The target is spermidine synthase from Actinomycetes.

Target sequence: MPAGEVAGQWARIECVPDERGVLLLLDGVESSYLDALDAAHLEFEYMQQFAAVVDAVFPAGAGLRALHLGGGGCALARAWDATRPSSSQLVIEYDGVLAQQVRHWFALPRAPRLRIRHAEARAALAGNAGQWDVIVRDVFVGRQVPPHLRTSQFYALVRARLAAGGVFLANLADGPPLSEARREVATAFSQLPDLALISFPAVFSQRRFSNLVLASAPGVDWATTDLARRLTRLPLPATFLSGTKLAEFAAGHAPFMDPPSPTGQPAA

Starting nanobody sequence: EVQLVESGGGLVQPGRSLTLSCAASGFTFGSAIMGWYRQAPGKQRELVAAILFERELYADSVKGRFTISRDNAKNSIYLQMNSLRPEDTALYYCAAESFNIGREYWGQGTQVTVSS

Predicted starting complex, target first:
Amino acid sequence: MPAGEVAGQWARIECVPDERGVLLLLDGVESSYLDALDAAHLEFEYMQQFAAVVDAVFPAGAGLRALHLGGGGCALARAWDATRPSSSQLVIEYDGVLAQQVRHWFALPRAPRLRIRHAEARAALAGNAGQWDVIVRDVFVGRQVPPHLRTSQFYALVRARLAAGGVFLANLADGPPLSEARREVATAFSQLPDLALISFPAVFSQRRFSNLVLASAPGVDWATTDLARRLTRLPLPATFLSGTKLAEFAAGHAPFMDPPSPTGQPAA
Amino acid sequence: EVQLVESGGGLVQPGRSLTLSCAASGFTFGSAIMGWYRQAPGKQRELVAAILFERELYADSVKGRFTISRDNAKNSIYLQMNSLRPEDTALYYCAAESFNIGREYWGQGTQVTVSS
């Protein structure tokens, strides 16, 4: 199993093996865990929540065309390839060194089952005319989602690239008073229907920092799915806000918008 | 092996100040949620303060009197406790949580006693 440190294009990349798998760190921040014995294993709480949403929306084992914006070591794409073997996974990775090294370090499925493209996430989304069953945003620079990947214009691109019945998933990070999460939910409401925000009860009561998962699935009433049951069965049980409660959570917050261009035109 | 070692506790008069320290090892410190908890005799353990990156969280009972800080170069966190009151008397624990994995680690605690 890989161990040690290499210089990435944009981040210091570190692999920390244990007896079962490898923890991948980018500039000291936990980015992925890849289980060497079980390709389907997801160690990170938010990735388990991503899988719970997909499992609540799509039939078990159904093949999915999935676009991953970020996601470090491809742990989620690898897990979905294993649990949904007729799927197609495309991973967009901004760091070209990381994109190359993950195939050297880990036994990842080969093209066309799992493809890795060295590109910027928003540019790749804009340039891809395909229709995706699942789009995942899992991109951080340091400790923040890049601003251009959380604007109303970004969410409009997501809407344009989702297939009928497609699901959008995003990883957020926040803590009390949840101002960033509230504003991003308000932003997502401007472009995407039927939202859910997943985290832990202590996060919503403003007693804990955590990731939060934002989901959209057109035509889905989350309260009538088995999402709640799936979340309560996770190793650390989670909950979600939807409907009126989620609207109240985001109330009074203006969407994030692209800055004007130097010529006064909005960025695409 | 993960270790959290608290220090700086003691006996102090009301209105005085005290600084607690916690040295951490055996985990990825920079991405961990670090915090101070306290437990008075016969009471449940309660959060005092937590820090993630540069964002701080305080219990209402200590806001304005206590300040949490971290020094990533020393793998340490601190709790500056000002204007101490008898009700601040407790065993103070350092705690860490792996942000994405959610594993919790606890120190052995350091006693703070505020009394005339």

All structures and effects on binding described here are computed predictions, not measurements.

Trial 1. What does S98→N + F99→T do in the binder's CDR3? S98 hydrogen-bonds to target E30, and F99 rests against target A173, F209, S210 and N211.

Result: Predicted affinity is much lower than for the starting design, which remains the reference (the best design so far). The variant has no reliable pose. Losing the aromatic ring may matter, but this trial cannot separate the mutations.

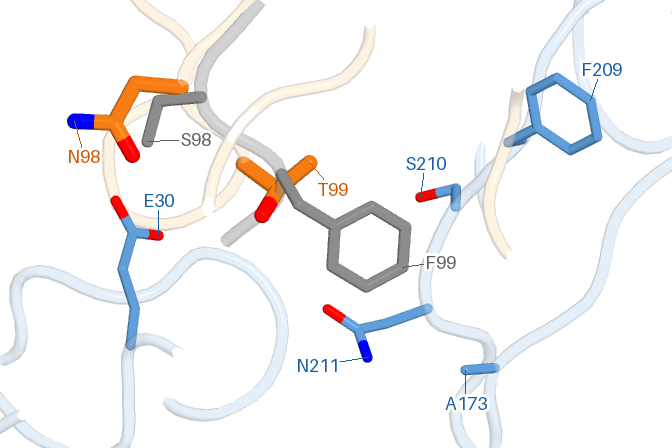
S98→N + F99→T is overlaid on the reference pose, with old side chains gray, new ones orange and target E30, A173, F209, S210 and N211 blue. Each close-up shows one of several predicted models, with close polar atoms joined by dashes; the text counts only contacts that most of the models share.

Trial 2. What happens with F99→H alone, at that same patch around target F209?

Result: Predicted affinity decreases sharply, and the binder cannot be placed with confidence. Histidine is aromatic but smaller and more polar, which suggests that the patch prefers a large hydrophobic ring.

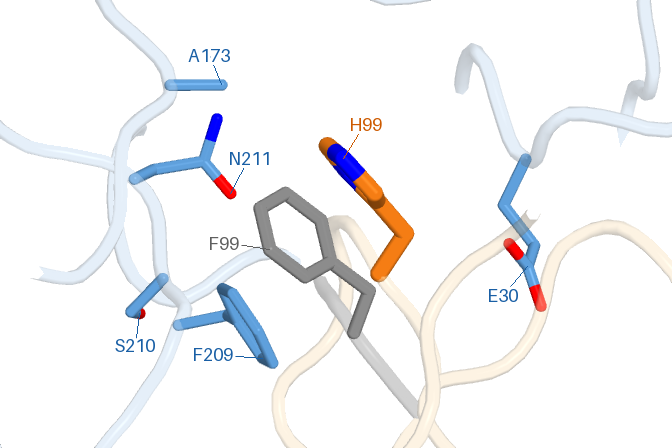
F99→H is shown with target E30, A173, F209, S210 and N211.

Trial 3. How does G30→I + F53→D fare? G30 in CDR1 has no steady target contact, while F53 in CDR2 lies against target R143.

Result: The pair is computed to be favorable and joins the reference. D53 forms a salt bridge with R143, which I30 only grazes, and binder S31, L52 and F99 also gain contacts with this arginine. Charge pairing probably helps, although either mutation could contribute.

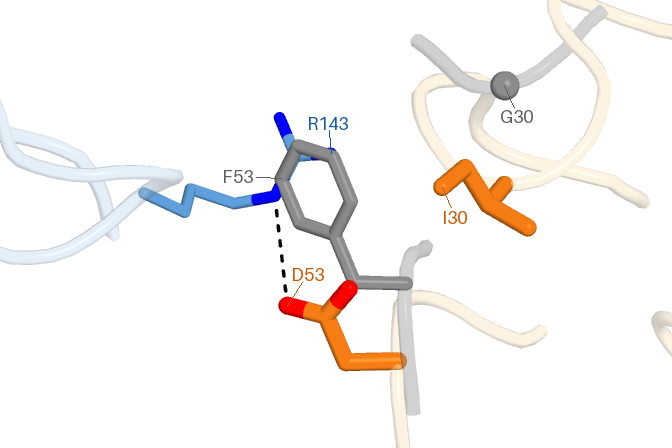
G30→I + F53→D is shown with target R143.

Trial 4. What follows from L57→Y in CDR2, where leucine nestles against target P176, R207 and F209?

Result: Predicted affinity is far lower. Of those partners tyrosine keeps only P176, and binder R55 loses its packing against target G175. The rigid ring may fit poorly in a space that suits leucine.

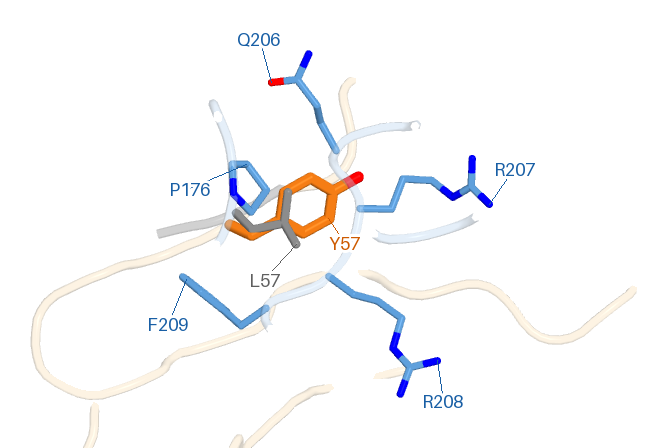
L57→Y appears beside target P176, R207 and F209.

Trial 5. What is the effect of S31→M + R103→N? S31 in CDR1 touches target V29, and its backbone hydrogen-bonds to target R143. R103 in CDR3 forms a salt bridge with target E43.

Result: The combination is computed to be strongly unfavorable. M31 keeps serine's contacts and adds target G142, but N103 has no lasting partner, and binder F99 loses touch with R143. The missing salt bridge is a plausible cause, though methionine's bulk could also contribute.

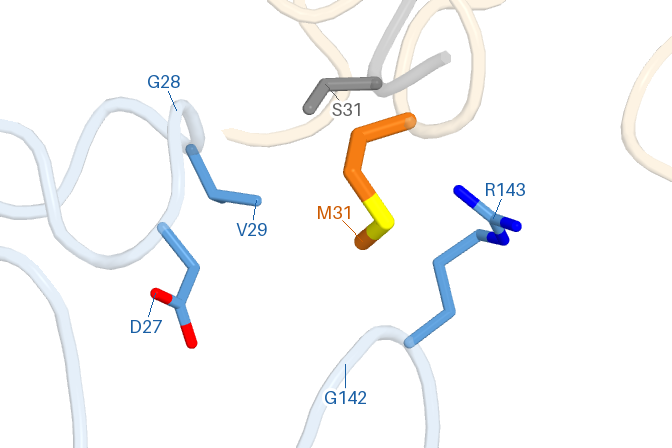
S31→M is shown with target V29, G142 and R143.

Trial 6. How does L57→Q compare with the leucine contacting target P176, R207 and F209?

Result: Predicted affinity decreases greatly, and no dependable pose emerges. Taken with the tyrosine variant, this suggests that the site favors a side chain both compact and nonpolar.

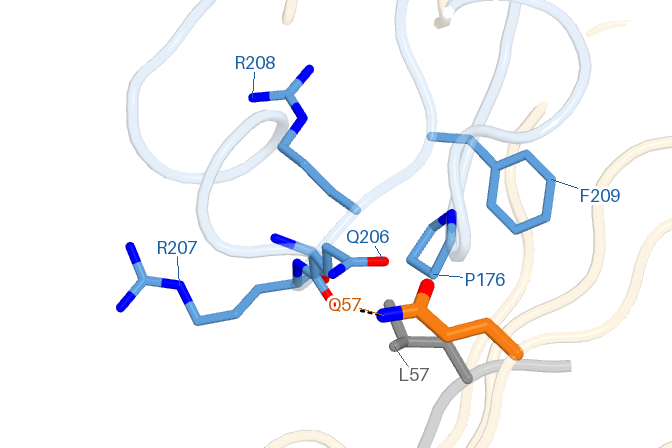
L57→Q appears beside target P176, R207 and F209.

Trial 7. What does R55→S + F99→M do? R55 in CDR2 forms a salt bridge with target D174, hydrogen-bonds to the target backbone at G175 and P176, and touches G175 and F209. F99 contacts target R143, A173, F209, S210 and N211.

Result: Predicted affinity is lower. S55 retains only F209, and M99 only S210. Losing the charge pair and losing the ring's broad surface may both carry a cost.

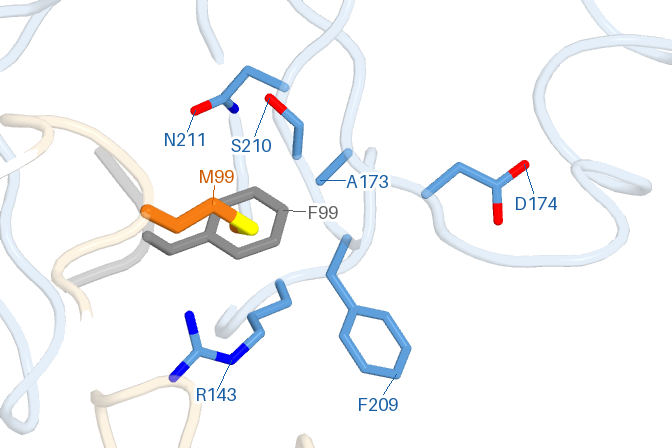
F99→M is shown with target R143, A173, F209, S210 and N211.

Trial 8. What happens with I101→R in CDR3, where isoleucine sits against target E30 and F44?

Result: Predicted affinity increases, and this variant becomes the reference. R101 keeps the F44 contact and forms salt bridges with target D18, E30 and E43. Binder I30, S31 and G102 gain hydrogen bonds too. Arginine likely suits this acidic patch because its tip supplies positive charge while its long stem preserves packing.

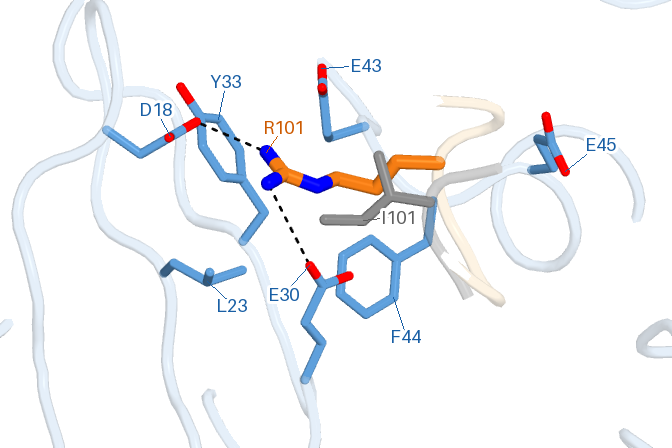
I101→R is shown among target D18, E30, E43 and F44.

Trial 9. How does L52→F + L57→H fare in CDR2? L52 touches target R143 and F209, and L57 touches target P176, R207 and F209.

Result: The pair is computed to be unfavorable. F52 keeps the same partners, whereas H57 loses R207. This fits a preference for leucine at position 57, without ruling out a cost from F52.

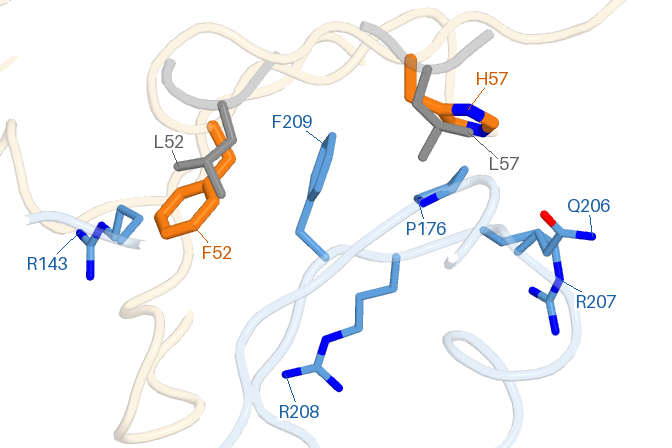
L52→F + L57→H appears with target R143, P176, R207 and F209.

Trial 10. What follows from R55→G, given that arginine pairs with target D174 and also contacts target G175, P176 and F209?

Result: Predicted affinity is much lower, and the binder's placement becomes uncertain. Glycine removes what is probably an anchoring side chain and may also loosen the loop.

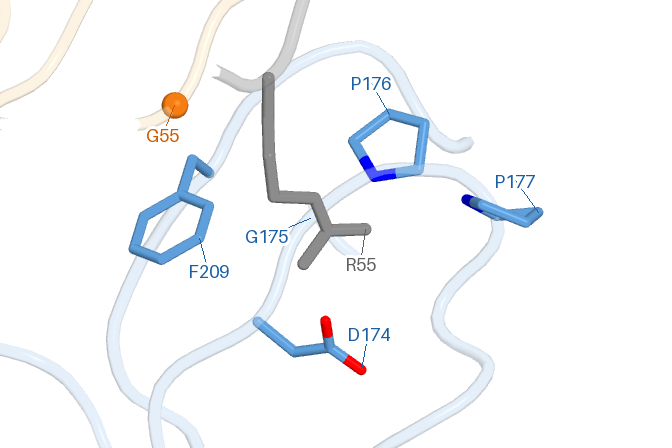
R55→G is shown with target D174, G175, P176 and F209.

Trial 11. What does I30→L do in CDR1, where isoleucine's only contact is a backbone hydrogen bond to target R143?

Result: Predicted affinity is higher, so L30 enters the reference. It keeps that bond and settles against target G28 and V29. Binder T28 gains a hydrogen bond to target E30, while binder S31 and N100 each lose one to the target backbone. Leucine branches farther from the backbone, which may help it reach this surface.

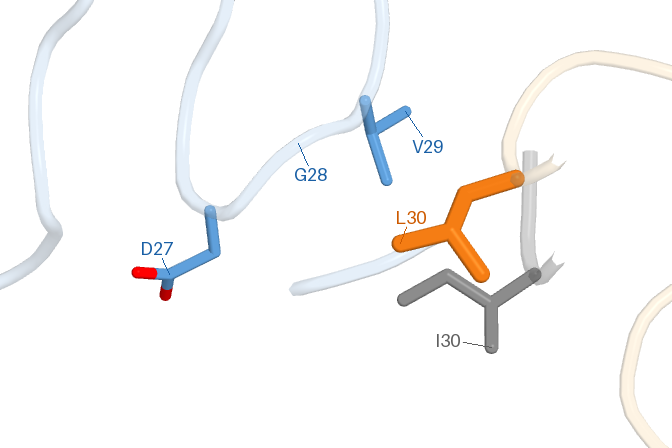
I30→L appears beside target D27, G28 and V29.

Trial 12. What is the effect of N100→W in CDR3? Asparagine touches target F44, hydrogen-bonds to target N211 and shares a backbone hydrogen bond with target E45.

Result: Predicted affinity decreases. Tryptophan adds contacts with target E30, Y46, F140 and N171, so the extent of contact does not explain the outcome. Crowding or the lost N211 hydrogen bond might, and binder R55 also stops packing against target G175.

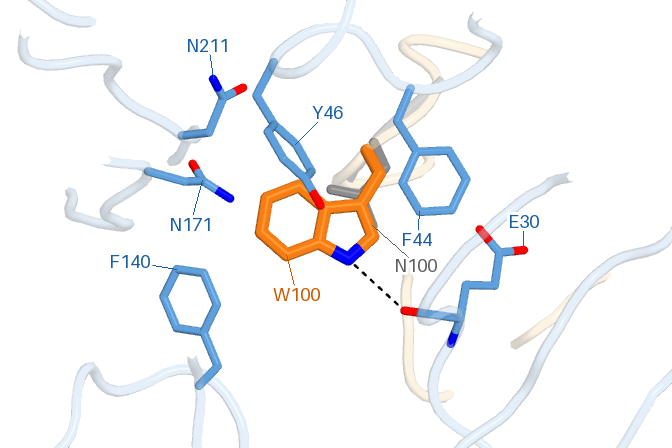
N100→W is shown among target E30, F44, Y46, F140, N171 and N211.

Trial 13. How does D53→Q compare with the aspartate that forms a salt bridge to target R143?

Result: The mutation is computed to be unfavorable. Glutamine still touches R143 but cannot pair with its charge, which supports a preference for an acid here. Binder L30 and L57 also lose contact with target V29 and R207, respectively.

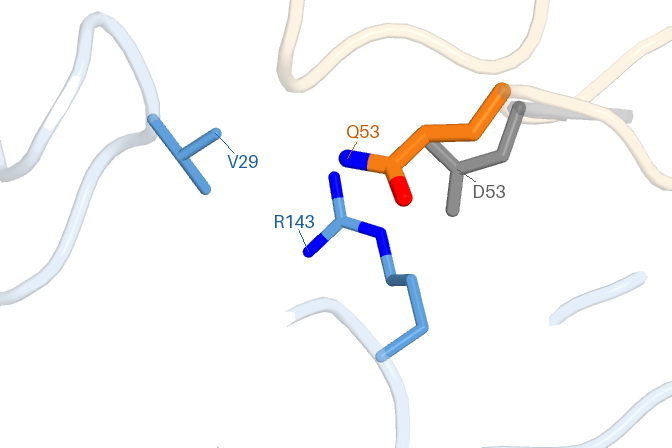
D53→Q appears with target V29 and R143.

Trial 14. What happens with T28→R + L57→E? T28 in CDR1 touches and hydrogen-bonds to target E30, while L57 lies against target P176, R207 and F209.

Result: Predicted affinity is far lower. R28 forms salt bridges with target D18 and E30, but E57 keeps only F209. Binder L30 loses target V29, and binder R55 loses its hydrogen bond to target G175. Replacing leucine is a likely cost given the earlier trials, but R28 is not tested alone.

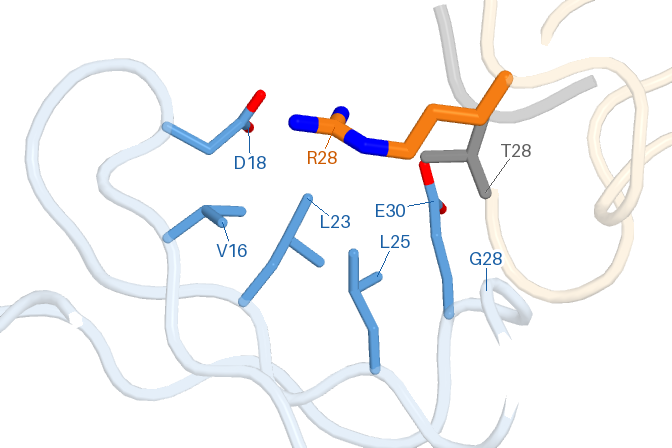
T28→R is shown with target D18, L25, G28 and E30.

The best design overall comes from trial 11 and carries G30→L + F53→D + I101→R. Its predicted affinity is much higher than the starting design's, and its interface is modelled with confidence.

Final sequence: EVQLVESGGGLVQPGRSLTLSCAASGFTFLSAIMGWYRQAPGKQRELVAAILDERELYADSVKGRFTISRDNAKNSIYLQMNSLRPEDTALYYCAAESFNRGREYWGQGTQVTVSS

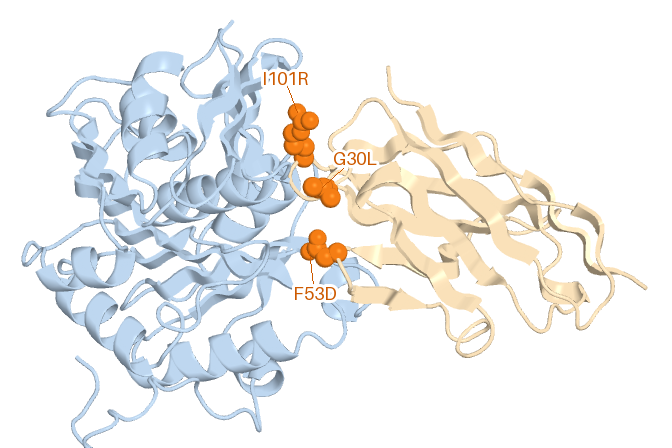
The final complex has the target in pale blue, the binder in pale orange and the side chains that differ from the start as orange spheres.

Against this target, the predictions favor a binder that combines hydrophobic packing with matched charges. Around target F209, they prefer phenylalanine at binder position 99 and leucine at 57, accompanied by I33 and L52. Another leucine, at 30, suits target G28 and V29. The favored charges are arginine at 55 for target D174, aspartate at 53 for target R143, and arginine at 101 for target D18, E30 and E43, probably supported by binder R103.

The predictions argue against polar or aromatic replacements at 57, smaller or more polar side chains at 99, tryptophan in place of N100, and removing the charge at 53 or 55. They favor a side chain that fits its site in shape and charge over one that merely touches more of the target.